Designing a minibinder against aminoglycoside 6'-N-acetyltransferase I

A glycine leaves a shallow hollow on one helix of the target, aminoglycoside 6'-N-acetyltransferase I from Actinomycetes. Beside it runs a strand rich in positive charge, with backbone groups free to pair with a partner. All structures and binding effects described here are computed predictions, not experimental findings.

Target sequence: MANRLGKFVIRRARAEDLDALHAMQDAAGHPRWGGDALQSSGHRVVQVALLGGALVGAGKTHLHREPDGPAPAGHYLGGVVVHPRFRRQGVGAGLTLARLDWIWERAESAYYFTNERNTASLRMHSRLGFAEIARRPSFHGVPADDPLSQLVLFRAAR

Starting binder, 65 residues: MKPAFLIVVNDNVLFLFKRKSDDEFKVFVYTDSKDRKEMGREIARKLREAGYDVELEEGGDFYPL

Structure prediction before any mutation:
């Protein structure tokens, strides 16, 4: 019998989630998203994860309409945050898979970039089917955190 | 044509997504089956026999999960 690591709900964020989202972001030491950041549209989705009714994670996408060198125009995984007391239950990966499900209705590729030194994120996304396609000091106006490092750009195909 | 169930399996974990509506999932995560791919295939088979639309994503030459 397999052990259940986690059981939670993922749904589209609602305006009513804002206070709970901010509390979760504060607990994680993450900057608060603005109020309009909770609005999904045809161009992006914002999702929350709920465990026993409590908001324990959130993730969003970004649409970049223009390429930036080797970084294509298209749908990108934007941000994901998980309450520190609810990590290791699959919430982060679940939010990533749910955002990919949303993207696959709209595109054949999904993109993601992070600093080359963020080995945990690199490993997680590699396990989710993302493959490296470029490295550069910046993509879409976002610089690497360390002037001696690069961002790594990943692509997953539908 | 959104599947009613999405099953995603890698070397370390099995995710079972039950779609409750277009934008809502109940998610189950399992980590300790020695035969996770076979578990995913069996769940998919049983759900398909019950008439559900099921998508199963397995690992391969890539690390897809």
């Amino acid at each position: 019998m397999a052990n259940r690591l986690g059981k939670f709900v993922i749904r589209r964020a609602r305006a009513e989630d804002l206070d709970a989202l901010h509390a979760m972001q504060d607990a994680a030491g993450h900057p608060r998203w603005g109020g309009d950041a909770l609005q999904s549209s045809g161009h992006r989705v914002v999702q929350v994860a709920l465990l026993g009714g409590a908001l324990v994670g959130a993730g969003k996408t970004h649409l970049h309409r223009e390429p930036d060198g080797p970084a294509p125009a298209g749908h990108y995984l934007g941000g994901v945050v998980v309450h520190p007391r609810f990590r290791r239950q699959g919430v982060g990966a679940g939010l990533t898979l749910a955002r990919l499900d949303w993207i696959w209705e709209r595109a054949e590729s999904a993109y993601y970039f992070t600093n080359e030194r963020n080995t945990a994120s690199l490993r997680m996304h590699s396990r989710l089917g993302f493959a490296e396609i470029a490295r550069r000091p910046s993509f879409h106006g976002v610089p690497a955190d360390d002037p001696l490092s690069q961002l790594v750009l990943f692509r997953a195909a539908r | 044509m959104k599947p009613a169930f999405l099953i995603v399996v890698n070397d370390n974990v099995l995710f079972l997504f039950k779609r409750k509506s277009d934008d809502e999932f109940k998610v189950f995560v399992y980590t300790d089956s020695k035969d996770r791919k076979e578990m995913g295939r069996e769940i998919a088979r049983k759900l398909r026999e019950a008439g559900y639309d099921v998508e199963l994503e397995e690992g391969g030459d890539f690390y897809p999960l």

The binder's third strand pairs with the target's strand from Asn3 to Ile10, while its second strand covers the target helix around that glycine, Gly94. Each step changes the best design so far, and its substitutions are carried forward only if predicted binding improves.

True or false: with D32M, the binder binds less well than the starting design? True, predicted binding weakens. The binder's loop residue Asp32 rests against target Asn3 and hydrogen-bonds to it. Methionine touches target Ala2 instead, and this nonpolar contact seems a poor trade for the hydrogen bond.

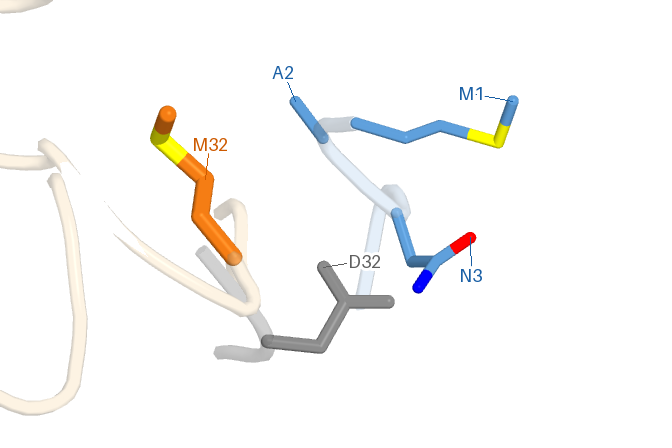
D32M, with the old side chain in gray, the new one in orange, and target Met1, Ala2 and Asn3 in blue. Each close-up shows one of several predicted models, with close polar atoms joined by dashes; the text goes by what most predictions agree on, which may be fewer bonds.

What is F17Y likely to do to binding? Diminish it greatly, by prediction. Phe17, on the binder's second strand, lies against target Gly94 and Leu97, whereas the tyrosine variant has no reliable bound structure. Tyrosine adds only a hydroxyl, so this snug patch probably lacks the room or a hydrogen-bonding partner for it.

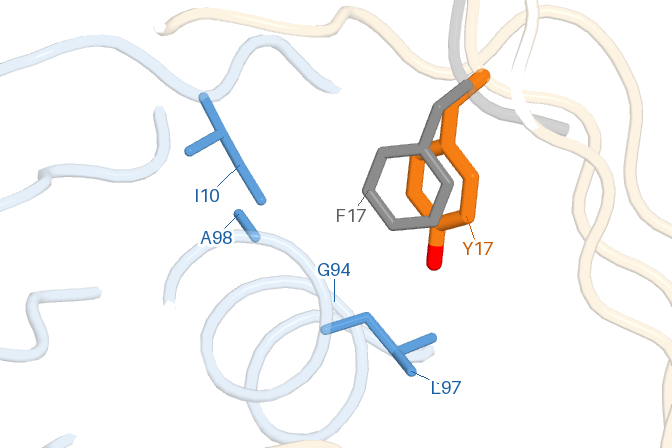
F17Y overlaid on the earlier complex, near target Ile10, Gly94, Leu97 and Ala98.

If Y30E were adopted, would it be worth keeping? No, modelled binding declines. Tyr30, on the binder's third strand, leans on target Ala2 and Arg4. Glutamate forms a salt bridge with that arginine, but binder Val29 and Thr31 lose their backbone hydrogen bonds to target Leu5 and Asn3. The charge pair apparently cannot make up for frayed strand pairing.

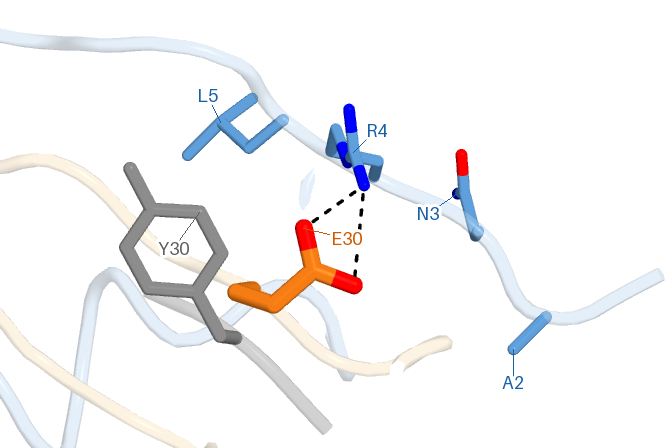
Y30E beside target Ala2, Asn3, Arg4 and Leu5.

True or false: with K2R+F28M+Y30E, binding falls short of the best design so far? True, and the predicted loss is large. Beforehand, the binder's loop residue Lys2 touches target Glu105, and its third strand sets Phe28 against target Lys7 and Tyr30 against target Ala2 and Arg4. The variant cannot be placed with confidence. Y30E is unfavorable alone, but the share of the other substitutions is unknown.

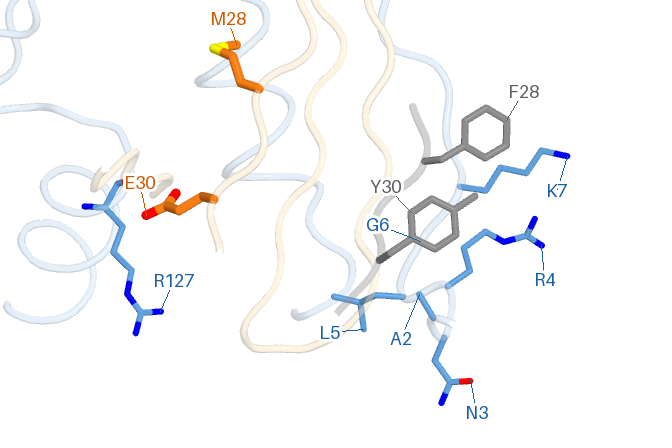
Y30E+F28M overlaid on the earlier complex, near target Ala2, Arg4 and Lys7.

How is Y30A likely to affect binding? It is expected to weaken it severely. Alanine removes the ring that binder Tyr30 lays against target Ala2 and Arg4, and no dependable complex emerges. Since glutamate costs less here, a longer side chain may preserve part of what tyrosine supplies.

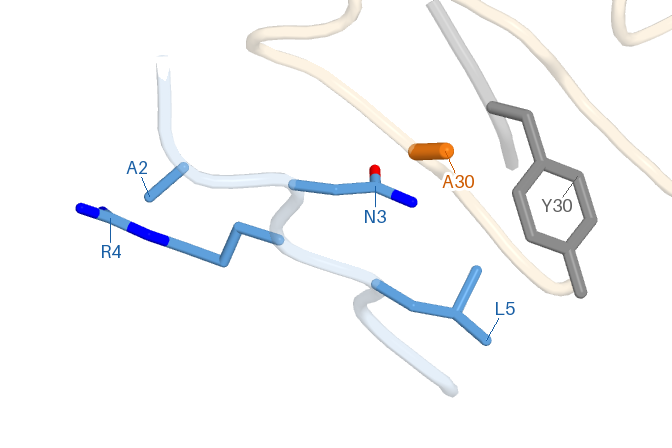
Y30A beside target Ala2, Asn3, Arg4 and Leu5.

Would F28T be worth keeping for binding purposes? No, computed binding drops steeply. The binder gives up the ring that rests on target Lys7, and its placement becomes uncertain. Threonine generally suits strands, so the trouble may be its short reach toward the target's long side chains.

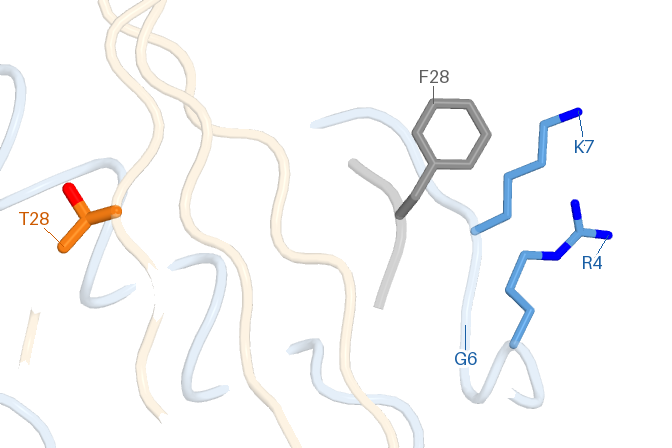
F28T overlaid on the earlier complex, near target Arg4, Gly6 and Lys7.

True or false: N12M+E24G+F28L leaves the binder with a weaker hold? True, a much weaker one is predicted. The binder's loop residue Asn12 has no lasting contact to lose, but on its third strand Glu24 meets target Val9 and Arg11, and Phe28 meets target Lys7. The variant finds no convincing fit. Glycine may loosen the strand, though its effect cannot be separated from the others.

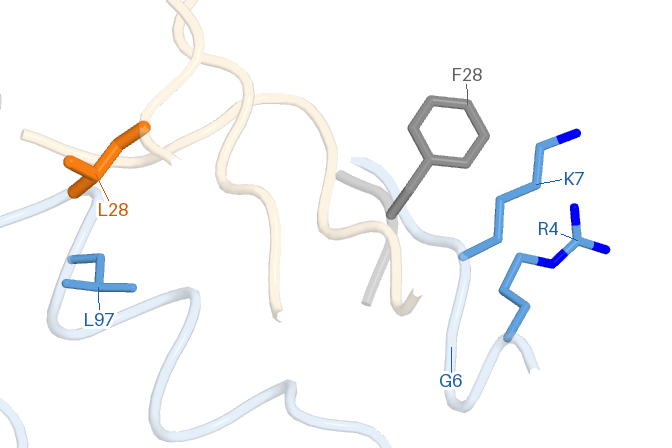
F28L overlaid on the earlier complex, near target Arg4, Gly6 and Lys7.

What is F17Q+V29W+Y30D likely to do to binding? Reduce it sharply, according to the prediction. Binder Phe17 and Tyr30 lose the rings that cover the target's helix and strand, respectively. Binder Val29, fitted against target Leu5, Gly6 and Phe8 within the strand pairing, becomes far bulkier. Any of these could explain why no trustworthy bound arrangement remains.

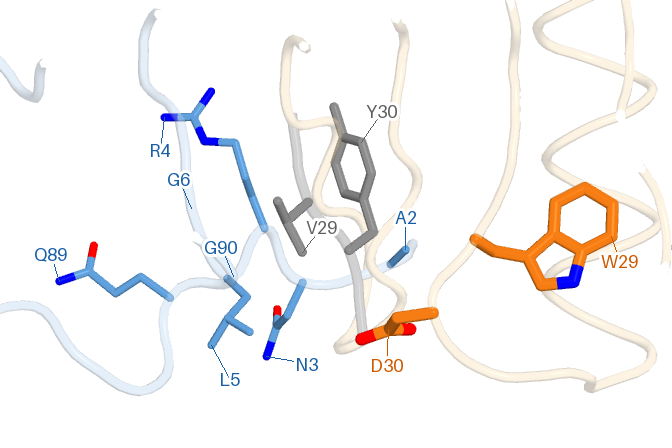
V29W+Y30D overlaid on the earlier complex, near target Arg4, Leu5, Gly6 and Gly90.

If V27W were adopted, would it earn its place? No, predicted binding suffers badly. Val27, midway along the binder's third strand, pairs its backbone with target Phe8 and nestles between that residue and target Ile10. With tryptophan, the binding geometry is unresolved, plausibly because the large ring crowds the paired strands apart.

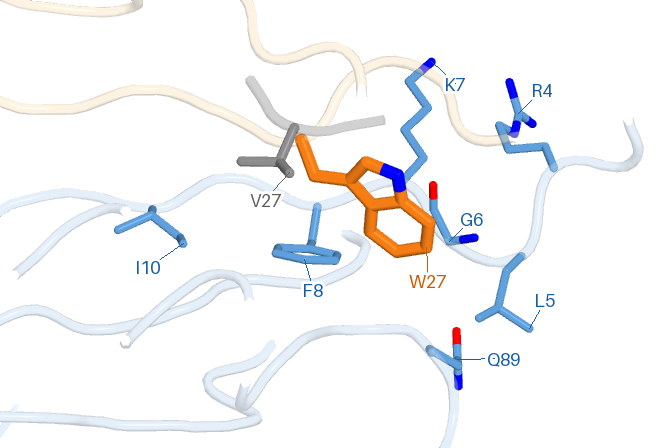
V27W overlaid on the earlier complex, near target Leu5, Phe8 and Ile10.

True or false: with F28E, the binder no longer binds as well as the best design so far? False, it is predicted to bind better, and F28E is carried forward. Binder residue 28 shifts its contact from target Lys7 to target Arg4. No salt bridge is evident, but a negative charge probably suits this positive strand. Glutamate offers both reach and charge, which the unsuccessful threonine lacks.

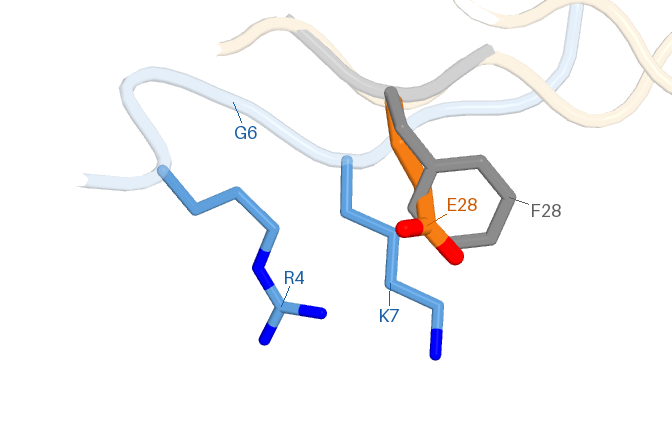
F28E beside target Arg4, Gly6 and Lys7.

How is V8S+D23Y+V27L likely to change binding? The prediction is a large decline. Val8, on the binder's first strand, touches target Leu97, and serine makes it polar. Tyrosine removes the charge behind the salt bridge from the binder's loop residue Asp23 to target Arg12, while leucine adds bulk beside target Phe8 and Ile10. With no credible complex to inspect, the cause stays open.

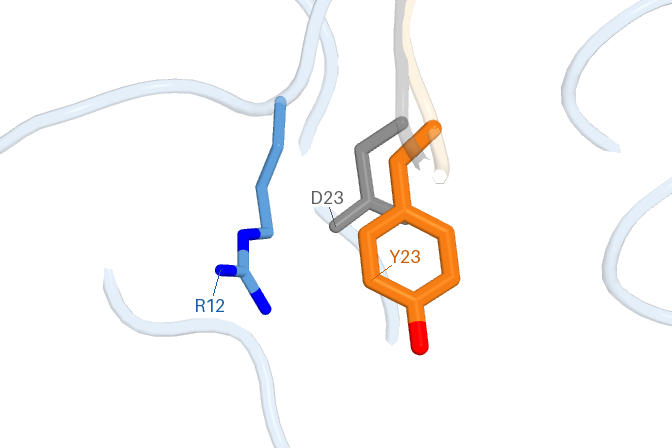
D23Y overlaid on the earlier complex, near target Arg12.

Would K2R+E28F+S33E be worth adopting? No, modelled binding is far poorer. In the best design so far, binder Lys2 forms a salt bridge with target Asp101 and touches target Glu105, binder Glu28 meets target Arg4, and the binder's loop residue Ser33 meets target Ala2. The variant has no clear position on the target. Undoing F28E probably contributes, though the loop substitutions may too.

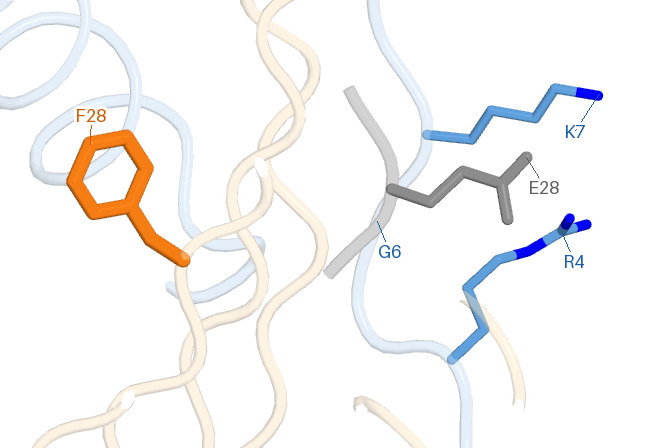
E28F overlaid on the earlier complex, near target Arg4, Gly6 and Lys7.

True or false: with A4D+G59F+F62E, the binder holds the target less well? False, computed binding improves, and all three are carried forward. Gly59, on the binder's fourth strand, makes no regular contact, but phenylalanine there reaches target Leu128 and Gly129. The binder's loop residue 62 lets go of that leucine on becoming glutamate, and its residue 4 stays off the interface. Binder Phe15 also slips from target Gly90 and Gly94. The relocated ring may cover the leucine better, but no substitution can be credited individually.

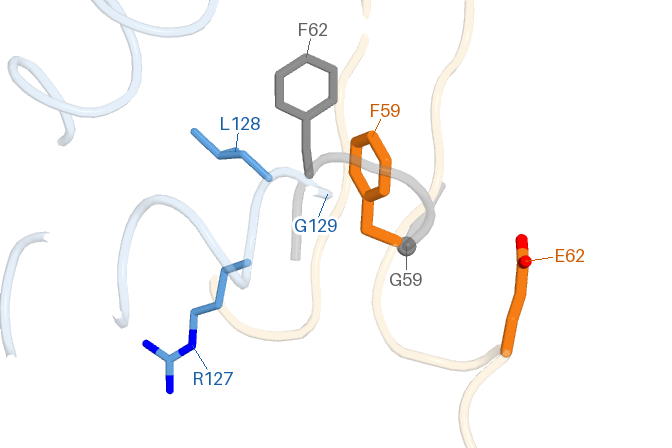
G59F+F62E near target Arg127, Leu128 and Gly129, with the earlier binder overlaid on the new complex.

What is G60P likely to do to binding? Diminish it, by prediction. Neither residue at this binder loop position steadily touches the target, yet with proline the neighboring Phe59 leaves target Leu128. A stiffer loop may pull the ring away, a cost apparently not repaid by binder Phe15 regaining target Gly90 and Gly94.

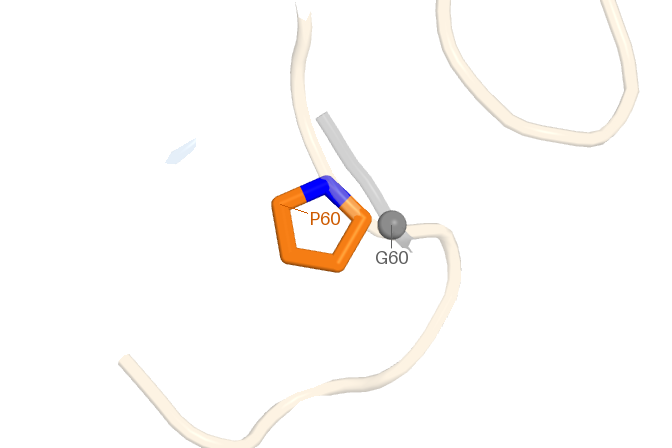
G60P, with no target residue near enough to draw.

If F25I were adopted, would it be worth keeping? No, expected binding falls a long way. Phe25, on the binder's third strand, reaches across to Ala98 and Asp101 on the target helix. Isoleucine retains the backbone hydrogen bond to target Ile10 but loses both helix contacts. Among other shifts, the salt bridge between binder Asp23 and target Arg12 disappears. Hydrophobicity alone seems insufficient without the ring's reach.

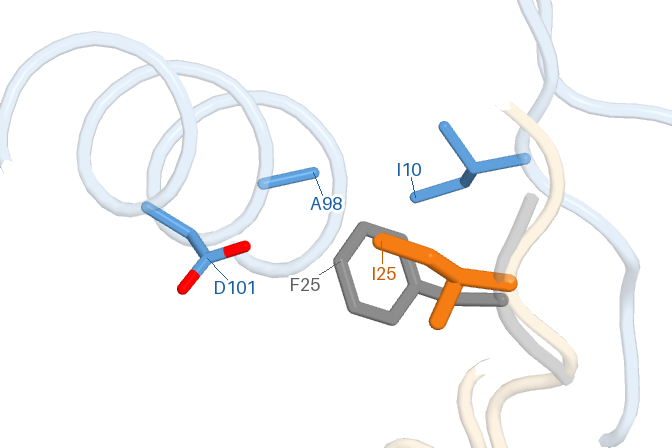
F25I beside target Ile10, Ala98 and Asp101.

True or false: E28F+Y30F+R45E puts the binder behind the best design so far? True, predicted binding is weaker. Binder residue 28 returns from target Arg4 to Lys7, and binder residue 30, without its hydroxyl, keeps target Arg4 but loses Ala2. Position 45, on the binder's helix, has no persistent contact either way. The result fits a preference for Glu28 without isolating it.

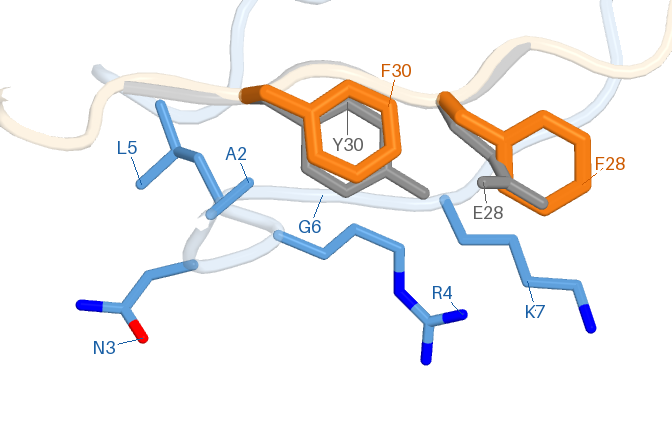
Y30F+E28F beside target Ala2, Arg4 and Lys7.

What effect is K26Q+V27A+M39P likely to have? A large loss of modelled binding. On the binder's third strand, Gln26 settles against target Lys7, where lysine only grazes target Phe8 and Val9. However, binder Ala27 no longer reaches target Ile10, and binder positions 30 and 39 both lose target Ala2. A packing gap and a proline disturbing the binder's helix are both plausible causes.

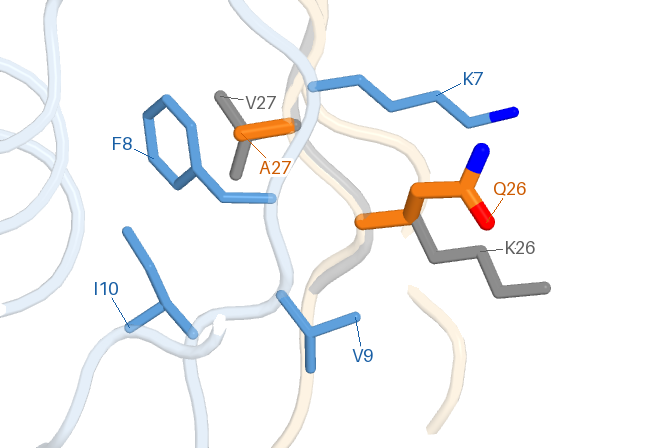
V27A+K26Q beside target Lys7, Phe8, Val9 and Ile10.

Would R19P+K26I+S33I be worth keeping? No, predicted binding deteriorates greatly. Proline removes the salt bridge from binder Arg19 to target Asp101 and may distort the binder's second strand. The isoleucines change little locally: binder residue 26 still only brushes the target strand, and residue 33 still touches target Ala2. Some packing elsewhere is lost, including binder Phe25 against target Asp101. Proline is the likeliest cause, though it is not tested alone.

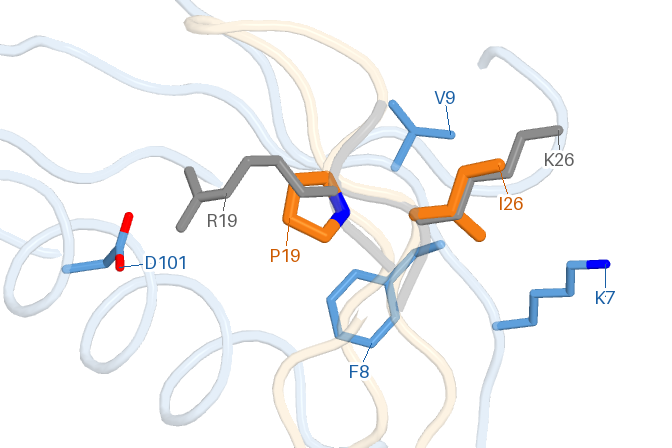
K26I+R19P beside target Lys7, Phe8, Val9 and Asp101.

The best design overall carries A4D+F28E+G59F+F62E. It is predicted to bind far better than the starting design, with a confidently modelled interface.

Final binder: MKPDFLIVVNDNVLFLFKRKSDDEFKVEVYTDSKDRKEMGREIARKLREAGYDVELEEFGDEYPL

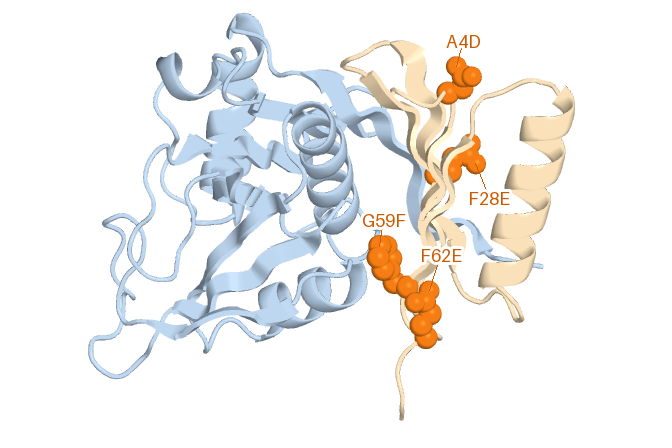
The whole final complex, with the target in pale blue, the binder in pale orange, and side chains that differ from the start as orange spheres.

The predictions favor a binder that pairs its backbone along the target from Asn3 to Arg12. On that binder strand, they favor phenylalanine at 25 to reach the target helix, compact valine at 27, glutamate at 28 and tyrosine at 30 beside target Arg4. Binder Val29 also carries the pairing, though it is never varied alone.

Around the strand, the favored binder has a nonpolar ring at 17 over target Gly94 and Leu97, and aspartate at 32 for target Asn3. It keeps salt bridges from its Arg19 and Asp23 to target Asp101 and Arg12, and sets its Phe59, followed by a flexible glycine, against target Leu128. The predictions argue against a hydroxyl on the ring at binder position 17, great bulk at 27, short side chains at 25, 28 or 30, proline at 60, and gaining a charge pair at the expense of backbone hydrogen bonds.